The starting design is a 67-residue, three-helix minibinder against a Mut7-C RNase domain-containing protein from Bacteria division TA06.

Target: MRFVVDFMAGRLATWLRVLGFDAVYLGRPADPEIMRIALTEDRLVLTRNRQLAGTERPRVVVLESETVAEQLAELNARFRLVHEMHPFTRCAECNAELVHAARSRARDRVPPYIFETHAEFGYCPDCDKFYWRGSHWTAMRRNITLLERRT

Starting design: MEEEEKFLEVSYGIMSDVLGSMDSPEFQKLYNEAMEKLKKEKGLSDKEAHEVIMEFLYKKAKEEMNQ

Here is the predicted structure of the unmutated complex.
């Protein structure tokens, strides 16, 4: 599932990218352009503008919650994001897909402890930025599996 | 409630890992300074100091998501 996000929901766009979702965000009021992008690229519009409720083409979700946590929970309840998410596959800043970077390329580019304890890195060539899976991701893999089992 | 809370906890954890790399050389400088301070003042190993910093980032991610 791919998204385009209203100016008023920029933090949600960042967090969706962290979870690995393709989320376009223009950073400015641009309703006609957002709607055109949604139609052209087959994206779900995420907005806080209630006047867009009931729009059939493109598809629109009007976010009712104000906090990013509640907005993500709302989207997960509707679309089961937990079953489609792929953390560490997208740049949180620019939405580009991350590419693999050999460890040697990260030398002096990441904190020394991270360099010494990680064998692989994600890299955004557009932002020139390295990403890595940390201890929280490793510990949370079990929780993701439990959520997927539906007990 | 339980599934929503677990999804959010997973999300907070993933974001905290990304915060360490996301924004700038300035953030990495602060991380390195915190590592050295914890090791010097509290006698922590590299691993222990890293874990303290990551727990702090987890709490910050949770706070930011709930503002």
């Amino acid at each position: 599932m791919r998204f385009v996000v209203d100016f008023m929901a920029g933090r949600l766009a960042t967090w969706l990218r962290v979870l690995g979702f393709d989320a376009v965000y223009l950073g400015r009021p641009a309703d006609p352009e957002i709607m055109r992008i949604a139609l052209t690229e087959d994206r779900l519009v995420l907005t806080r503008n209630r006047q867009l409720a009931g729009t059939e083409r493109p598809r629109v979700v009007v976010l009712e919650s104000e906090t990013v946590a509640e907005q993500l929970a709302e989207l997960n309840a509707r679309f089961r994001l937990v079953h489609e998410m792929h953390p560490f596959t997208r740049c949180a800043e620019c939405n580009a897909e991350l590419v693999h970077a050999a460890r040697s390329r990260a030398r002096d580019r990441v904190p020394p402890y991270i360099f010494e304890t990680h064998a692989e890195f994600g890299y955004c060539p557009d932002c020139d930025k390295f990403y890595w899976r940390g201890s929280h991701w490793t510990a949370m893999r079990r929780n993701i599996t439990l959520l997927e089992r539906r007990t | 409630m339980e599934e929503e809370e677990k999804f959010l906890e997973v999300s907070y954890g993933i974001m905290s890992d990304v915060l360490g790399s996301m924004d700038s050389p300035e953030f990495q400088k602060l991380y390195n300074e915190a590592m050295e301070k914890l090791k010097k003042e509290k006698g922590l190993s590299d691993k222990e100091a890293h874990e303290v910093i990551m727990e702090f980032l987890y709490k910050k991610a949770k706070e930011e998501m709930n503002q």

Binder helix 1 lies along a largely nonpolar target surface that includes Trp15, Leu19, Leu72 and Met140. The following loop meets the target around Tyr131, helix 2 reaches target Pro111, and helix 3 runs from target Tyr113 to Ala69.

All structures and binding outcomes here come from computation, not measurement. The parent sequence is the best design so far, and residues are the binder's unless assigned to the target.

## Step 1

The I14L, D23S, M54Q variant is predicted to bind better and becomes the parent sequence. Leu14 keeps target Pro87 and trades target Val18 and Phe88 for Trp137. Ser23 removes a negative charge near target Glu93, plausibly easing repulsion, while Gln54 gives up target His136. No swap is isolated.

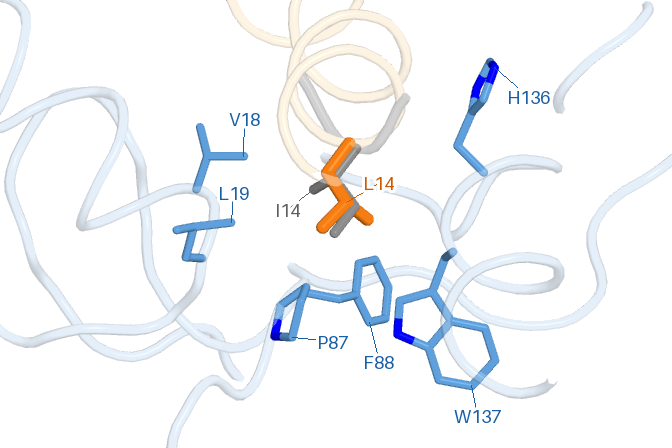
I14L near target Pro87, Phe88 and Trp137, with the old side chain gray, the new one orange and target residues blue. Dashes in these pictures mark polar contacts in a single prediction; only those that persist from model to model count as bonds in the text.

## Step 2

In the modelled complex, Y12A, S21G, Q28V binds more favorably and is carried forward. Val28 loses a hydrogen bond to target Arg109 but still rests on Val110 and Pro111, and position 12 remains peripheral. Ser23 gains a backbone hydrogen bond with target Phe130, perhaps because flexible Gly21 lets the loop settle.

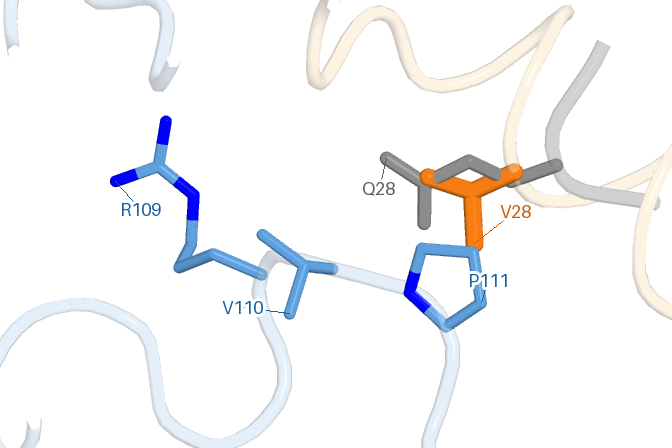
Q28V beside target Arg109, Val110 and Pro111.

## Step 3

Against the parent sequence, V10Y, M65I is predicted to be worse and is dropped. Both side chains touch more target residues, but Ile65 loses the backbone hydrogen bond with target Val68, and Glu64 loses its bond to target Arg11. Branched isoleucine may unsettle the end of helix 3.

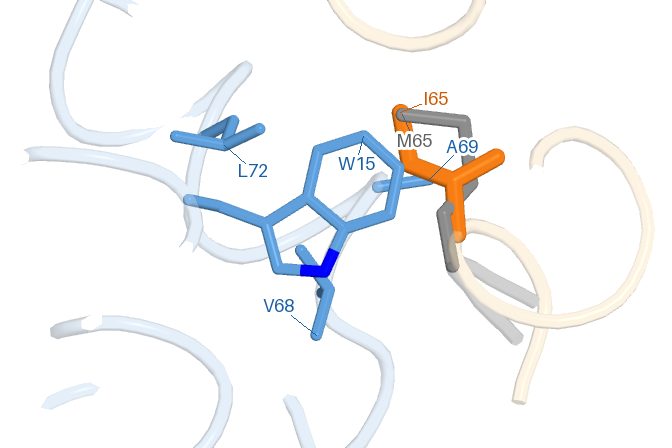
M65I among target Trp15, Val68, Ala69 and Leu72.

## Step 4

For M22N, N66F, predicted binding improves, and this becomes the parent sequence. Asn22 lies against target Lys129 and Tyr131, leaving Glu93, and Phe66 settles on target Ala69. Glu51 and Gln54 gain hydrogen bonds to target Ser135, so part of the benefit may be indirect.

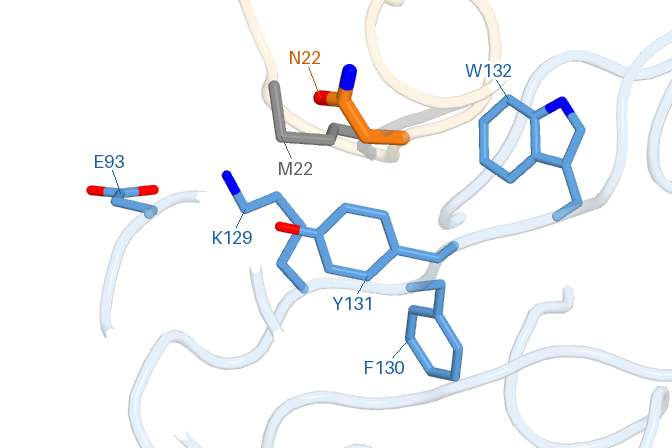
M22N near target Glu93, Lys129 and Tyr131.

## Step 5

In the model, M15R, F66N binds about as favorably as the parent sequence, which stays. Arg15 still covers target Trp15 and Val18, probably with its long aliphatic stem. Asn66 only grazes target Ala69, suggesting that the Phe66 ring matters little.

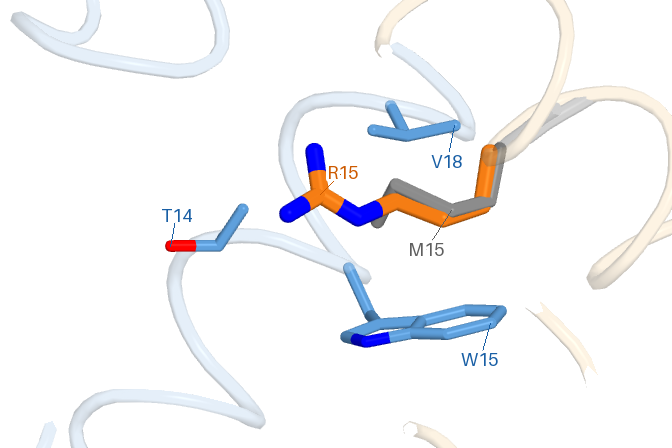
M15R beside target Thr14, Trp15 and Val18.

## Step 6

A12I, L14I, S23R comes out worse in the prediction and is set aside. Ile14 returns to target Val18 and Phe88, leaving Trp137 and Met140. Arg23 loses serine's bonds to target Phe130, and Gly21 loses its backbone bond with target Trp132. Ile12 stays marginal, so the other two swaps are likelier causes.

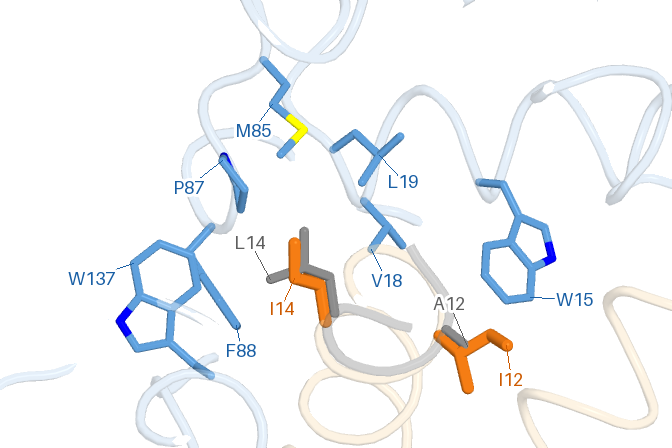
L14I and A12I near target Trp15, Val18, Phe88 and Trp137.

## Step 7

For F7L, S23I, N32V, predicted binding is far worse, and the parent sequence stands. No reliable pose emerges, so the new contacts are unknown. The swaps remove both the Phe7 ring, which sits among target Leu19, Leu72, Asn76, Leu81 and Met85, and the Ser23 hydroxyl. Either loss could matter.

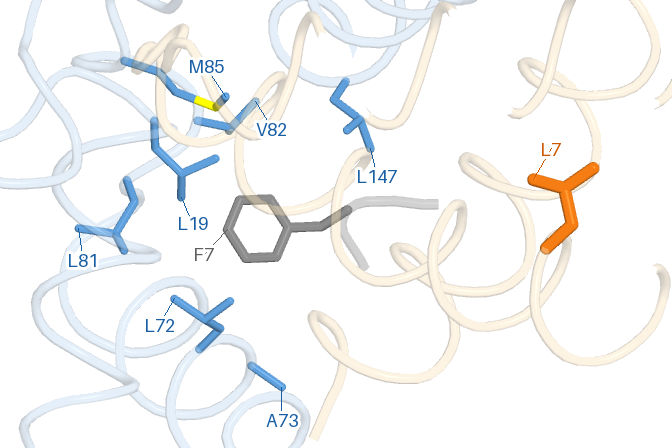
F7L, laid onto the earlier design's pose, near target Leu19, Leu72 and Leu81.

## Step 8

In the modelled complex, E3L, M15I, E51V binds less favorably and is dropped. Leu3 adds target Thr151, but Ile15 no longer reaches target Thr14. Val51 cannot hydrogen-bond to target Ser135, and Gln54 loses its bond there too, which may weaken the hold of helix 3.

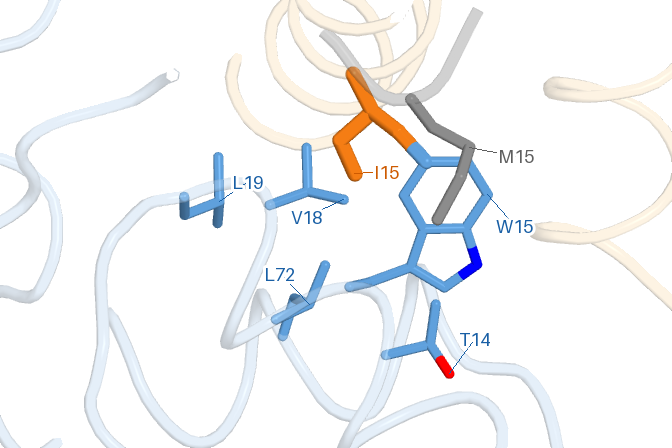
M15I near target Thr14, Trp15 and Val18.

## Step 9

Against the parent sequence, G21W, F66L is predicted to be far worse and is discarded. Trp21 keeps the backbone bond and leans on target Trp132, but Gly20 loses its bond to that residue. Leu66 only brushes target Ala69. Since Phe66 seemed dispensable in step 5, bulk in the loop is the likelier problem, though the contacts hardly explain so large a drop.

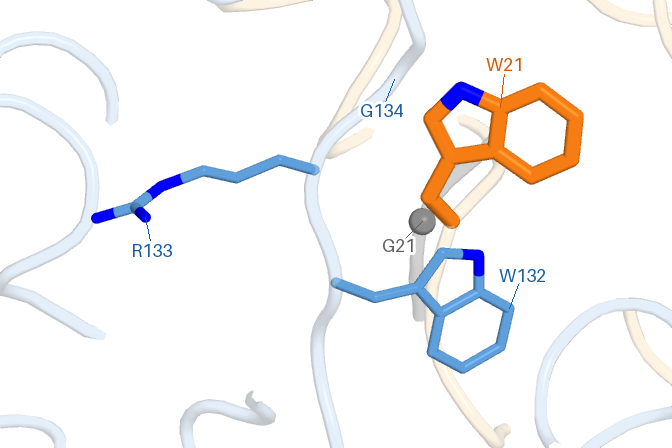
G21W beside target Trp132, Arg133 and Gly134.

## Step 10

For S11F, M15V, Q67L, predicted binding is worse, and none is kept. Phe11 moves onto target Leu72 and Val82 while Phe7 loses target Leu19 and Leu81, suggesting that the rings compete for space. Val15 loses target Thr14 and Val18, and Leu67 loses the backbone bond to target Arg11.

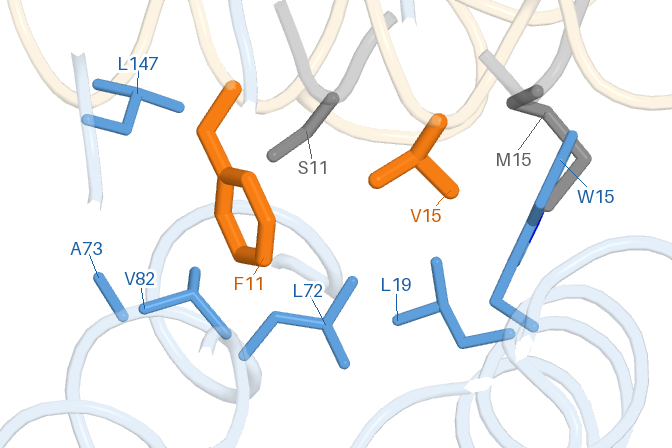
M15V and S11F near target Trp15, Leu19 and Leu72, with the old binder laid onto the new pose.

## Step 11

In the model, K6N, F7V, Y31L binds far less favorably and is dropped. Val7 touches only target Leu147, apparently too short for the pocket phenylalanine fills. Asn6 leaves the target and Leu31 loses target Ile114, so the cost may be shared.

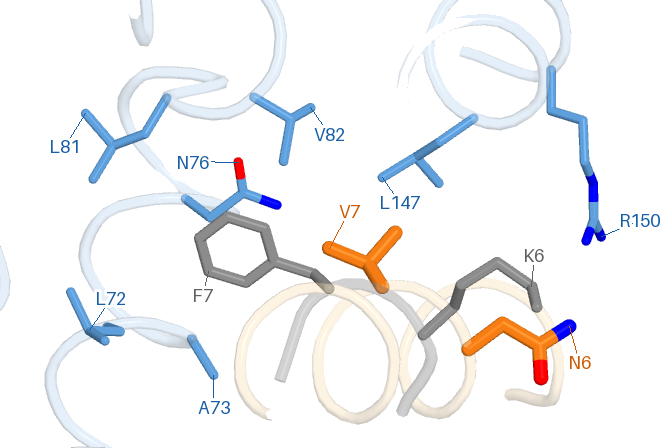
F7V and K6N near target Leu72, Leu81 and Leu147.

## Step 12

L8S, D17E is predicted to be worse than the parent sequence, which stays. Ser8 adds a hydrogen bond to target Ala69 but offers less nonpolar surface. Glu17 reaches target His136 and Met140, and now bonds to Gly134 through its backbone instead of its side chain. Phe7 loses target Leu19 and Leu81, hinting that helix 1 slips.

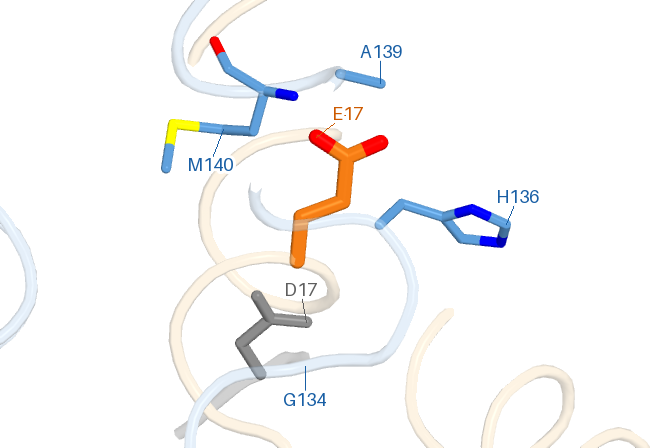
D17E near target Gly134, His136 and Met140, with the old binder laid onto the new pose.

## Step 13

For E2S, S11A, Y58M, predicted binding is about the same, so the parent sequence remains. Ala11 keeps target Trp15, Met58 keeps target His136, and Glu2 had little contact to lose. Neither the Ser11 hydroxyl nor the Tyr58 ring appears essential.

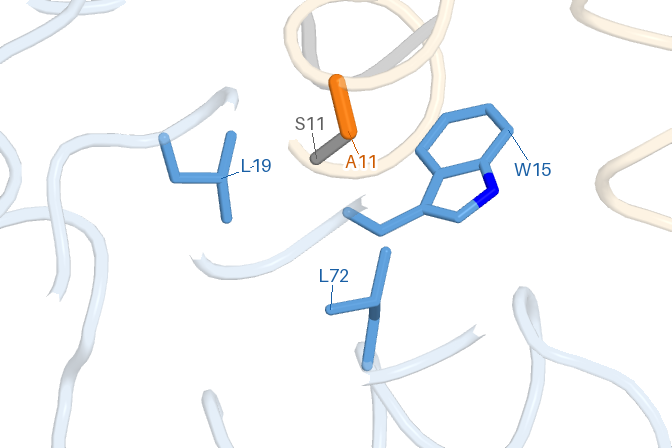
S11A beside target Trp15, Leu19 and Leu72.

## Step 14

In the modelled complex, K6I, F7H, D46K binds less favorably and is not kept. Lys46 turns a like-charge pairing with target Glu116 into a salt bridge, but the pose shifts and neither Ile6 nor His7 holds the target. Histidine is probably too polar for the Phe7 pocket.

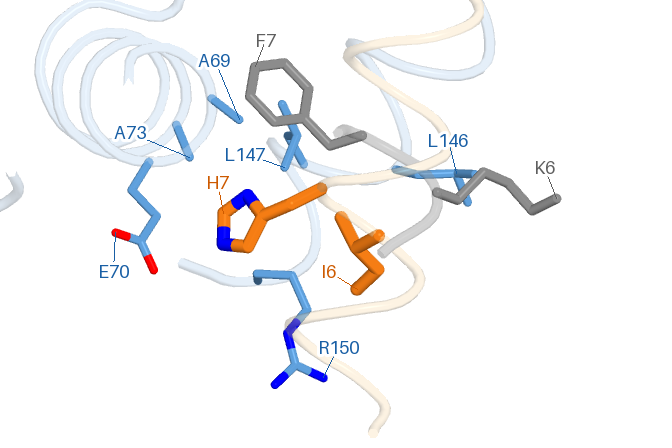
F7H and K6I near target Ala73, Leu147 and Arg150, with the old binder laid onto the new pose.

## Step 15

Against the parent sequence, F7L, E51M is predicted to be worse and is dropped. Leu7 touches only target Asn76 and Val82, and Met51 rests on target Ser135 without the hydrogen bond. Because leucine yields a pose here, F7L alone probably does not explain step 7.

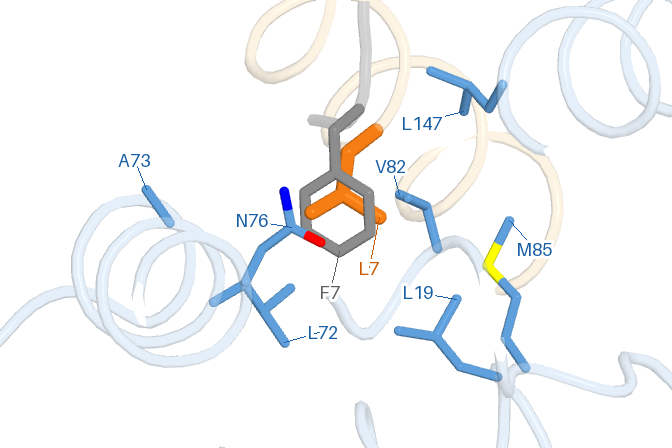
F7L among target Leu19, Leu72, Asn76 and Val82.

## Step 16

For G21S, Q54M, F66N, predicted binding is about level, and the parent sequence stays. Small Ser21 still hydrogen-bonds to target Trp132. Met54 loses target Ser135 and Asn66 loosens from target Ala69, though new bonds from Ser16 and Asp17 to target His136 may compensate.

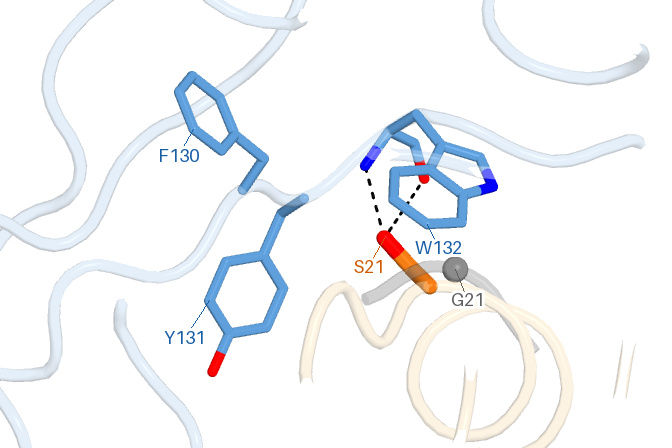
G21S beside target Phe130, Tyr131 and Trp132.

## Step 17

In the model, L8I, G13I, S24A binds less favorably and is set aside. Ile8 adds target Ala73 and Ile13 presses on target Met140, while Ala24 stays peripheral. Leu14 loses target Trp137 and Gly20 its bond to target Trp132, so the added bulk may displace helix 1.

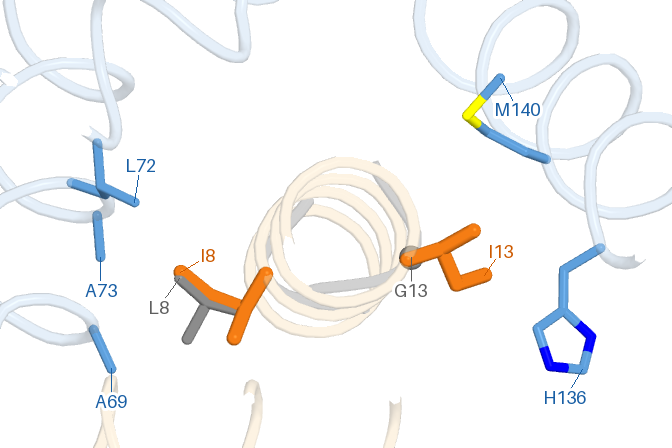
L8I and G13I near target Ala69, Ala73 and Met140.

## Final design and what the target wants

The best design comes from step 4 and carries Y12A, I14L, S21G, M22N, D23S, Q28V, M54Q and N66F. It is predicted to bind far better than the start, with a confidently modelled interface.

Final design: MEEEEKFLEVSAGLMSDVLGGNSSPEFVKLYNEAMEKLKKEKGLSDKEAHEVIQEFLYKKAKEEMFQ

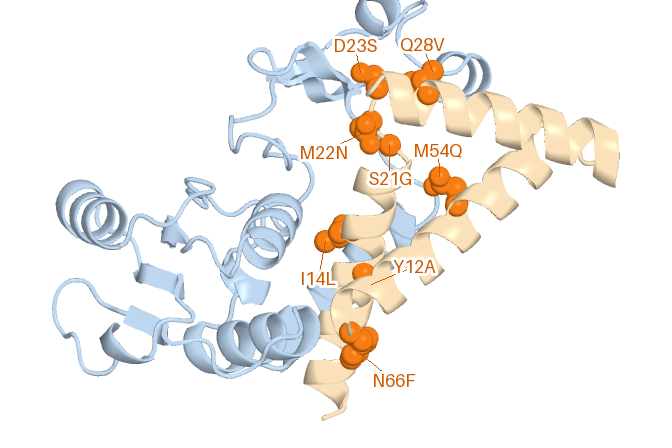
The whole final complex, with the target pale blue, the binder pale orange and side chains that differ from the start as orange spheres.

Every swap came in a group, so individual preferences are inferences. The predictions most consistently favor Phe7, a large nonpolar ring in the pocket around target Leu19, Leu72 and Leu81. Along the same helix they favor Leu14 against target Trp137, a long side chain at 15 over target Trp15, Asp17 at target Gly134, and small residues at 11 and 13.

In the loop, they favor glycine or serine at 21, Asn22 and Ser23, with hydrogen bonds to target Phe130 and Trp132. On helix 3 they favor Glu51 at target Ser135 and Met65 at target Val68 and Ala69. Positions 2, 54, 58 and 66 appear more forgiving.

The predictions argue against smaller or polar residues at 7, bulk at 11, 13 or 21, and branched side chains at 15. Added nonpolar contact repeatedly fails to help when existing packing or hydrogen bonds are lost with it.